# Designing a nanobody against a cyanobacterial biotin ligase

The target is biotin--[biotin carboxyl-carrier protein] ligase from Cyanobacteriota.

Target sequence: MPLDPFSSAGFGSSCLPSWLRWVESCSSTNTWAMQRDNLHHGEVVFTRQQTAGRGQHGRTWYAPPGVLTASFVLDRLHSSQLPGLSLTAGLAVIYAVQDLLPNLSSKLWLKWSNDVLIEERKLAGILCEAASRGSHTRVVVGIGLNRCADFTQAGLDPDLVNNAVSLYQVSESVPEELALLERLRHYLLQVSDVCQRDGIAALIPQLRDRDFLYSRPVTIELAGEQISGQAIGIDTCGRLLVQLQAEVKALVSGRVVWWGDKRVSSVAD

Starting nanobody (numbered sequentially along the chain): QVQLQESGGGLVQAGGSLRLSCAASGSSLFSREITWYRQAPGKQREWVATMPFVLITRYASSVEGRFTLSRDNAKNTVYLQMNSLKPEDTAVYYCNLILRGKEYWGQGTQVTVSS

This is the structural model for those sequences.
């Protein structure tokens, strides 16, 4: 195993970029970033030891060794521009990984609402949080990216073993943590600028092109109920459109608990 | 049916230029992510450049400064302008489109750069 790129053997602490806040341990990088007034747009909070990571809907995010765990501060968005942000952050993840591992480009997908996949297995999860801070909104995009975690080890949750993947498992070269953080920051700032200027609608074609669920039967769990139908795309507000027998439901949130193989779409172009 | 057709390949001496075209039928390329790859005999497919619609075009380091992507929406075509060609650029060039959850490839166009 190569040495830790943030250690004194690889990089001294004085070599870290000005935009990076390295934290030895914290409960959650999102929580840490949300609690600090001295963080600015474009700064990144990174840790290798997150003890109480959070996922969507109150779920726990596990970050075993080898998961890149960071939160990105994006303070130039208005609250009206936050719907669909996790999807646009997912595009930023795809582009960051493409830059460093371009042969994965055709294998990277968005799974609504907040996952990035390699083929059918989860590479990254995204959690966007926001709060008012006087005259502006603190926006934090938390990303857990499976860099070199080994999900095949005994004792892990079977769902993780079967449904997660790391870059190490699919590539002979694994990007350094700092390189990933820099590329993620680069693209998150770009998508943030587009959303601020033109809204999420400007990125909807790109989101739809990377839409893993498009034309698949799906089951979505929402508020203790299950909704089953055919996923027919993402609307201009970032909602998942599910075709039921007689109607289309537009879902703001929910957990995708099952999907099937693609069919010839009834929503043909 | 979405189909991609590359053209513009051929034989050129080192230092020369070629312009490759990727023309689409069955769907518009407007606001779509288009990627070029190349594959030399006996080697793995290599990424060349990606043109995402609203984000900055990216190039492999081996071609940056020499290759330029552009698009002509009226002709539903993306171009790869290749200047200062080297023998190492010899390969079959493929365009790739990610559209509505599916990947499309053209059949490729051969570029041969003689020294």
């Amino acid at each position: 195993m190569p040495l830790d790129p943030f250690s004194s053997a690889g990089f001294g602490s004085s070599c870290l970029p000005s935009w990076l806040r390295w934290v030895e341990s914290c409960s959650s990088t999102n929580t840490w970033a949300m609690q600090r007034d001295n963080l600015h747009h474009g700064e990144v909070v990174f840790t290798r030891q997150q003890t109480a990571g959070r996922g969507q809907h109150g779920r726990t995010w596990y970050a075993p060794p080898g998961v890149l765990t960071a939160s990105f501060v994006l303070d130039r968005l208005h609250s009206s521009q936050l719907p669909g942000l996790s999807l646009t952050a997912g595009l930023a993840v795809i582009y960051a990984v493409q830059d460093l591992l371009p042969n994965l480009s055709s294998k990277l997908w968005l799974k609504w609402s907040n996952d990035v996949l390699i083929e059918e297995r989860k590479l990254a999860g995204i959690l966007c949080e926001a709060a008012s801070r006087g005259s502006h909104t603190r926006v934090v995009v938390g990303i857990g990216l499976n860099r070199c975690a080994d999900f095949t080890q005994a004792g892990l949750d079977p769902d993780l073993v079967n449904n997660a993947v790391s870059l190490y498992q699919v590539s002979e070269s694994v990007p350094e943590e700092l390189a990933l953080l820099e590329r993620l920051r680069h693209y998150l700032l770009q998508v943030s600028d587009v959303c601020q200027r033109d809204g999420i609608a400007a990125l909807i074609p790109q989101l739809r092109d990377r839409d893993f669920l498009y034309s698949r039967p799906v089951t979505i769990e929402l508020a203790g109920e299950q909704i089953s139908g055919q996923a027919i795309g993402i609307d201009t507000c970032g909602r998942l459109l599910v075709q039921l027998q007689a109607e289309v439901k537009a879902l703001v949130s929910g957990r995708v608990v099952w999907w099937g193989d693609k069919r010839v779409s009834s929503v043909a172009d | 049916q979405v189909q991609l057709q590359e053209s513009g390949g051929g034989l050129v001496q080192a230092g020369g230029s070629l312009r490759l075209s990727c023309a689409a039928s069955g769907s518009s390329l407007f606001s779509r992510e288009i990627t070029w790859y190349r594959q030399a005999p006996g080697k793995q497919r290599e990424w060349v450049a990606t043109m995402p619609f609203v984000l900055i075009t990216r190039y492999a380091s081996s071609v940056e400064g020499r290759f330029t992507l552009s698009r002509d929406n009226a002709k539903n075509t993306v171009y790869l302008q290749m200047n200062s060609l080297k023998p190492e650029d010899t390969a079959v060039y493929y365009c790739n489109l990610i559209l509505r959850g599916k990947e499309y490839w053209g059949q490729g166009t051969q570029v041969t750069v003689s020294s």

All structures and binding effects described here come from computation, not measurement.

## CDR2 and the other binding loops

What happens with P52->R + L55->F in CDR2, together with L99->V in CDR3?

Prediction: This design binds better in the model, and all three substitutions carry forward. P52 only grazes the target's Y95, whereas arginine lies against it, hydrogen bonds to target Q98 and Y187, and forms a salt bridge with D99. Phenylalanine keeps leucine's contacts with target Y95 and Q190 and adds Y187, V191 and L203. Position 99 stays marginal, so the gain probably comes from CDR2, though no substitution is isolated.

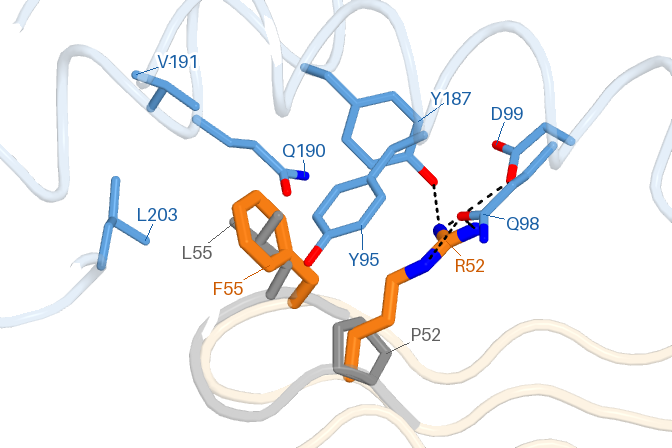
L55->F and P52->R near target Y95, Q98, D99 and Y187, with old side chains in gray, new ones in orange and target residues in blue. The close-ups each come from a single predicted structure, whose polar contacts are dashed; the discussion ignores those that don't recur across predictions.

How does R32->K in CDR1 fare alongside R52->V + F53->M in CDR2?

Prediction: The calculation strongly disfavors it and cannot place the binder reliably. Valine cannot reproduce R52's polar bonds, lysine alters the side chain paired with target D209, and methionine replaces a ring resting on target Q206. Any of these could contribute.

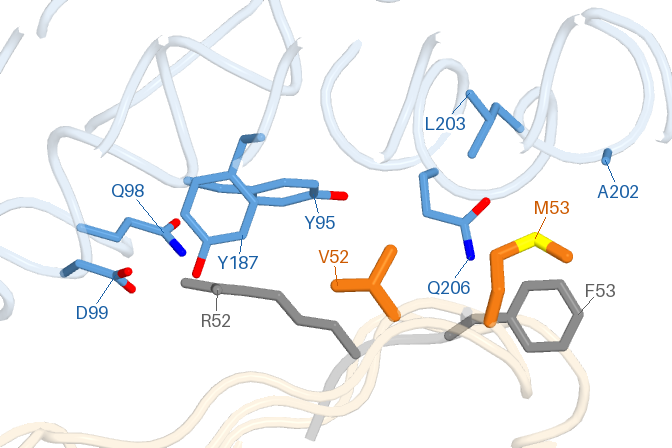
R52->V and F53->M, with target Y95, D99, Y187 and Q206.

What about an aromatic in each loop, E33->W + R52->W + E103->Y?

Prediction: The design is computed to be very unfavorable, with no dependable binding geometry. It gives up E33's salt bridge to target R210, R52's to target D99 and E103's hydrogen bond to target S106. Large rings may also crowd these sites.

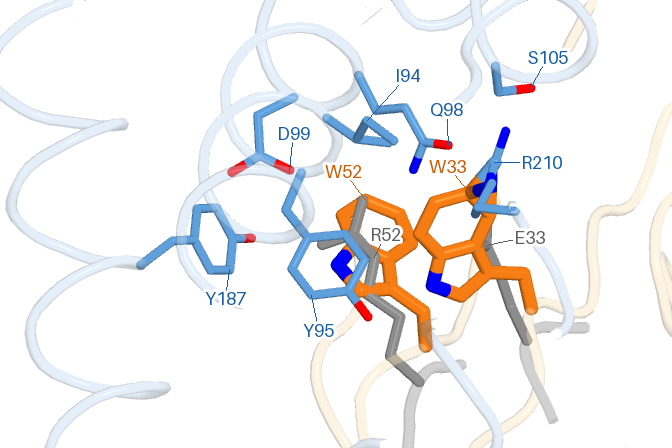
R52->W and E33->W, with target Y95, Q98, D99 and R210.

What does R32->S + R52->T + R100->D do, replacing an arginine in each loop?

Prediction: It is expected to bind far worse, and its placement is uncertain. Serine and threonine cannot form the salt bridges to target D209 and D99. R100 lies against target Y214 and D269, with a backbone hydrogen bond to D209, so aspartate there plausibly meets repulsion.

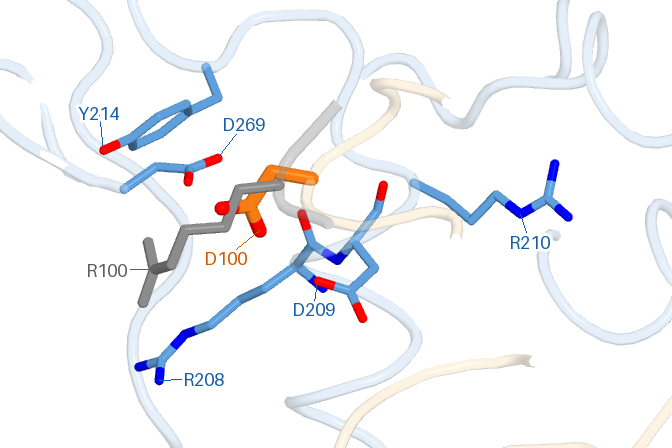
R100->D laid onto the earlier design's pose, near target D209, Y214 and D269.

## CDR3 and the surrounding contacts

What comes of K102->R alone, in CDR3?

Prediction: It is favored by the calculation and joins the best design so far. Lysine only brushes the target's W109. Arginine lies along target K262 and hydrogen bonds to the backbone of R263. Its broad guanidinium group offers more surface and more hydrogen bond donors, which apparently outweigh K262's like charge.

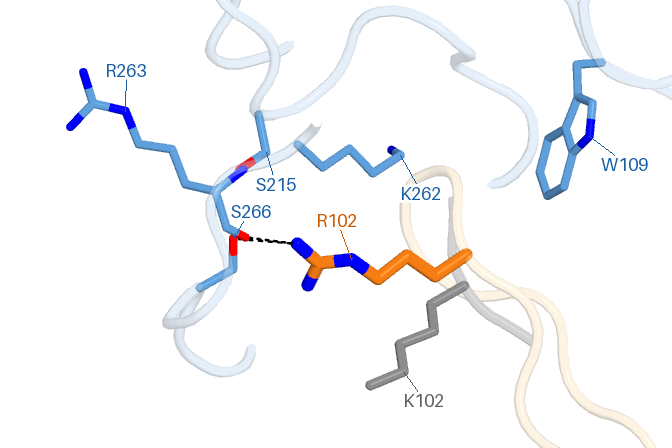
K102->R, with target W109, K262 and R263.

How does S27->Y + R58->Q + V99->L, spread over all three loops, compare?

Prediction: The combination is strongly disfavored, leaving no trustworthy pose. S27 hydrogen bonds to target D269, and tyrosine is much bulkier. Neutral glutamine cannot keep R58's salt bridge to target D99. V99 makes little contact, so the first two changes are easier to rationalize, but the cause is unresolved.

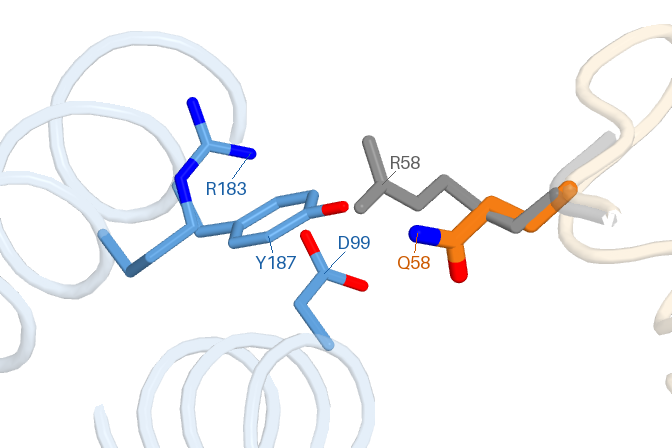
R58->Q laid onto the earlier design's pose, near target D99, R183 and Y187.

What follows from S27->R in CDR1 plus R100->K in CDR3?

Prediction: Binding is modelled as far worse, with no settled orientation. In the best design so far, both positions contact target D269, S27 through a hydrogen bond and R100 through a salt bridge. Both replacements are positive, so suitable charge alone seems insufficient here.

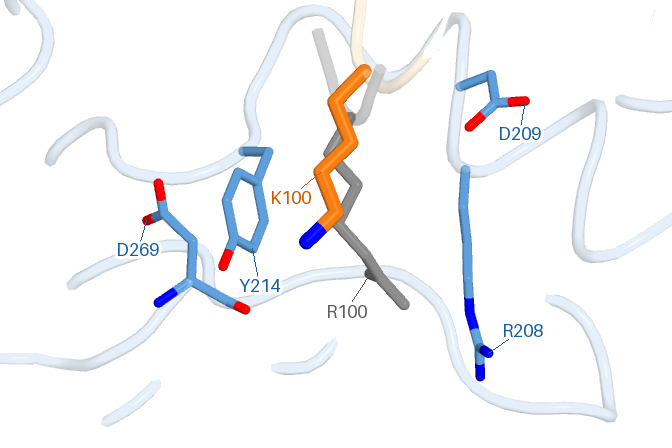
R100->K, with target D209, Y214 and D269.

What is the effect of R32->M in CDR1 with F55->N in CDR2?

Prediction: This pair is computed to be very unfavorable, and the complex becomes uncertain. Methionine lacks the charge for R32's salt bridges to target D209 and D269. Small, polar asparagine is probably a poor stand-in for the ring lying against target Y95, Y187 and Q190.

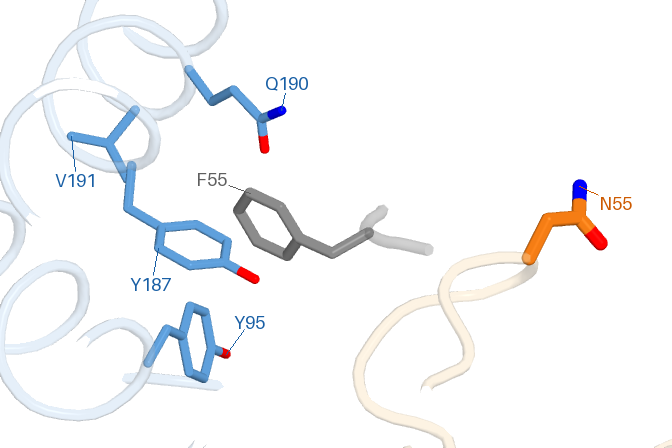
F55->N laid onto the earlier design's pose, near target Y95, Y187, Q190 and V191.

How about N96->Q, which adds one methylene at the base of CDR3?

Prediction: It is predicted to bind far worse, and no reliable pose emerges. N96 has only a glancing contact with target S106, so the contacts do not explain this result.

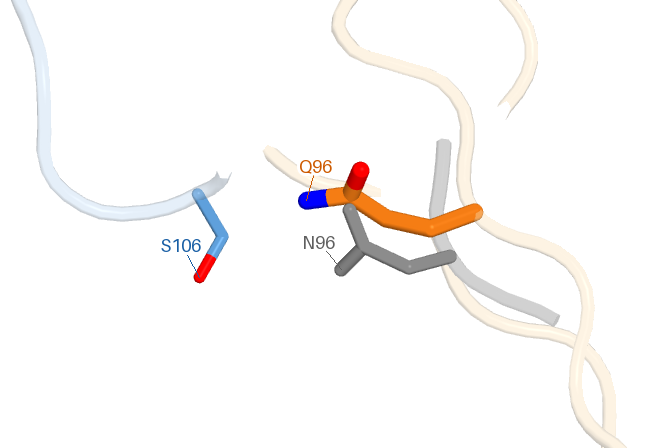
N96->Q beside target S106.

## Around the target's Y95

What happens with E33->D in CDR1 plus V99->E in CDR3?

Prediction: The pair is computed to be favorable, and both substitutions are kept. The shorter aspartate trades hydrogen bonds to target Q98 and S105, and a salt bridge to R210, for a hydrogen bond to Y95. E99 stays marginal near target D209. Elsewhere, binder V54 meets target L203 and binder I98 meets target S106, so a shift in fit may explain the gain.

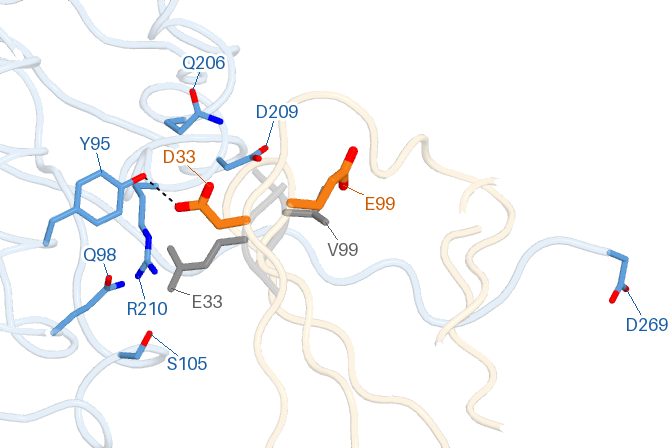
E33->D and V99->E, with target Y95, Q98, D209 and R210.

What does R52->I + V54->L + F55->L, all within CDR2, do?

Prediction: The calculation strongly disfavors this set. Isoleucine still meets target Y95 and Y187 but loses arginine's polar bonds. L54 leaves target L203 and only skims V194, while L55 has no consistent contact. Binder R32 and I98 also lose their close fit against target D209, suggesting that the disturbance spreads beyond CDR2.

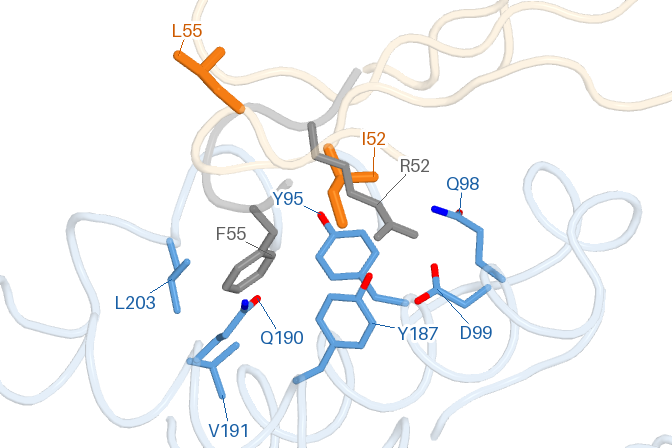
R52->I and F55->L, with target Y95, D99, Y187 and Q190.

How does CDR2 respond to F55->L + I56->P?

Prediction: The design is predicted to bind worse. Leucine keeps target Y95, Y187 and Q190 but misses V191, and binder I98 loses its contact with target D209. I56 has no stable partner, and proline only grazes target Q190. The smaller side chain at 55 or proline's backbone constraint could be responsible.

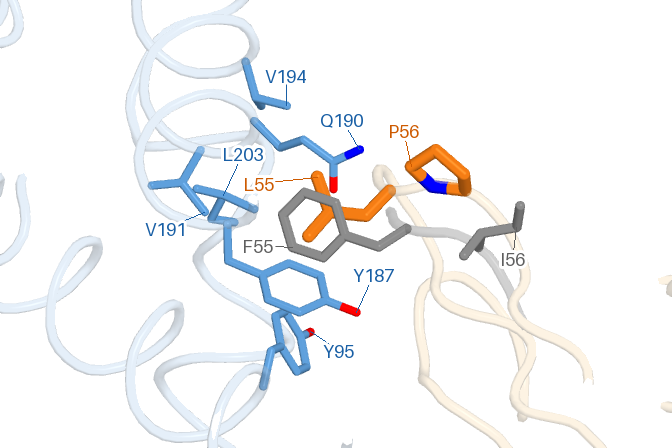
F55->L and I56->P, with target Y95, Y187, Q190 and V191.

What about D33->Q in CDR1 together with R52->F in CDR2?

Prediction: Computed binding is essentially unchanged, so the best design so far stays. Phenylalanine loses R52's polar bonds but lies against target Y95 and Y187. Glutamine swaps the hydrogen bond to Y95 for bonds to target Q98, S105 and R210. Binder F53 gains contact with target Y95 as binder F55 loses it. These exchanges may offset each other, making R52 replaceable in this setting.

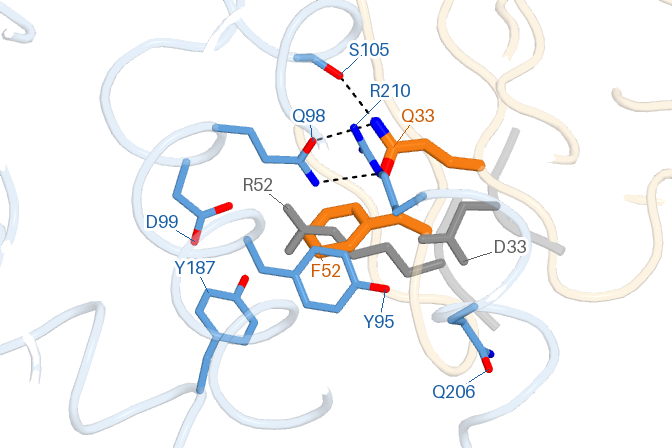
R52->F and D33->Q, with target Y95, Q98, S105, Y187 and R210.

## CDR2 and the far end of CDR3

What comes of V54->L in CDR2 with E103->S in CDR3?

Prediction: The calculation favors the pair, and both carry forward. The longer leucine rests against target Q206, where valine meets L203. Serine, like glutamate, only brushes target S106, and also grazes W109. Either the new packing or the removed charge could help. V54->L also appears in the disfavored CDR2 triple, so its companions seem to matter.

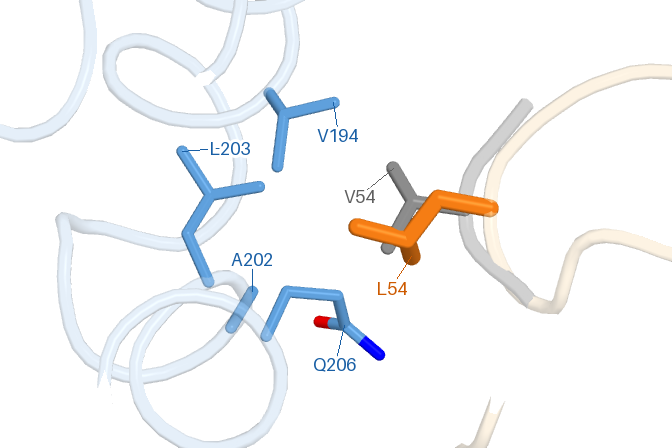
V54->L, with target V194, A202, L203 and Q206.

How does F55->N fare when paired with S103->P in CDR3?

Prediction: It is expected to bind far worse. Asparagine keeps none of the ring's contacts with target Y95, Y187 and Q190. Proline settles against target W109, and binder F53 picks up target L203 and Q206, apparently without compensating. Every design that replaces F55 is disfavored, though none changes it alone.

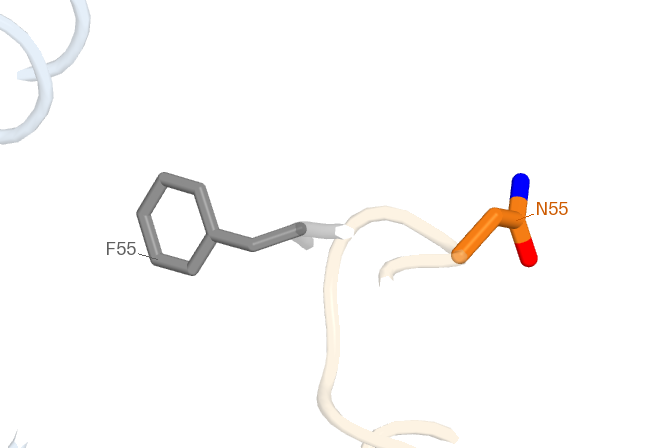
F55->N with the old binder laid onto the new pose, and no target residue close enough to draw.

What is the effect of R58->H in CDR2 plus S103->G in CDR3?

Prediction: This design is computed to be very unfavorable. Histidine, shorter and mostly neutral, hydrogen bonds to target Y187 but gives up the salt bridge to D99. Glycine only skims target W109, and binder I98 loses contact with target D209. The lost salt bridge is a plausible cause, consistent with the R58->Q design, though glycine may also loosen CDR3.

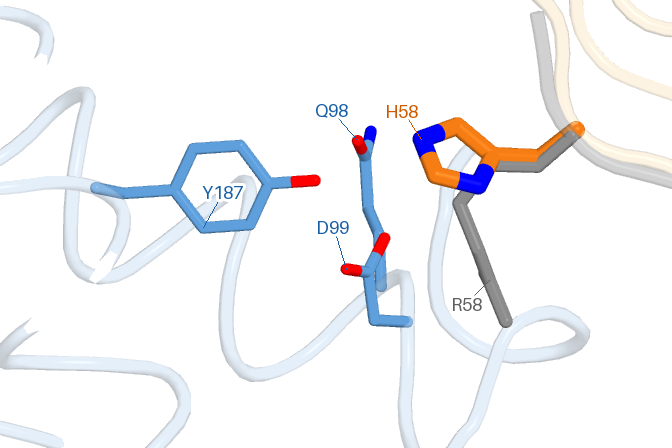
R58->H, with target Q98, D99 and Y187.

## What this target wants from a binder

The best design overall carries E33->D + P52->R + V54->L + L55->F + L99->E + K102->R + E103->S. It is predicted to bind far better than the start, with a confidently modelled interface.

Final sequence: QVQLQESGGGLVQAGGSLRLSCAASGSSLFSRDITWYRQAPGKQREWVATMRFLFITRYASSVEGRFTLSRDNAKNTVYLQMNSLKPEDTAVYYCNLIERGRSYWGQGTQVTVSS

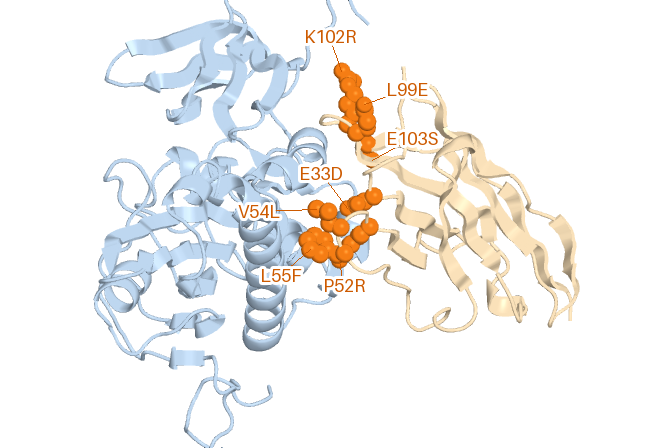
The whole final complex, with the target in pale blue, the binder in pale orange and side chains that differ from the start as orange spheres.

On the target's helices around Y95 and Y187, the predictions favor an aromatic ring at binder position 55 and arginines at 52 and 58 paired with target D99. Phenylalanine at 52 is tolerated alongside Q33. Otherwise, binder D33 supplies a hydrogen bond to target Y95, while binder L54 rests on target Q206.

Around target D209, they favor keeping binder R32 for its salt bridge, I98 for nonpolar packing, and R100 and G101 for backbone hydrogen bonds. Arginine at binder position 102, against target K262, is the only gain traced to a single substitution. In the framework, Y37 and W47 engage target P102, and W105 meets target S106.

The predictions argue against lengthening binder N96 to glutamine. They also disfavor designs that shrink F55, enlarge S27, or replace R32, R58 or R100, although those changes always come with others and their individual costs remain uncertain.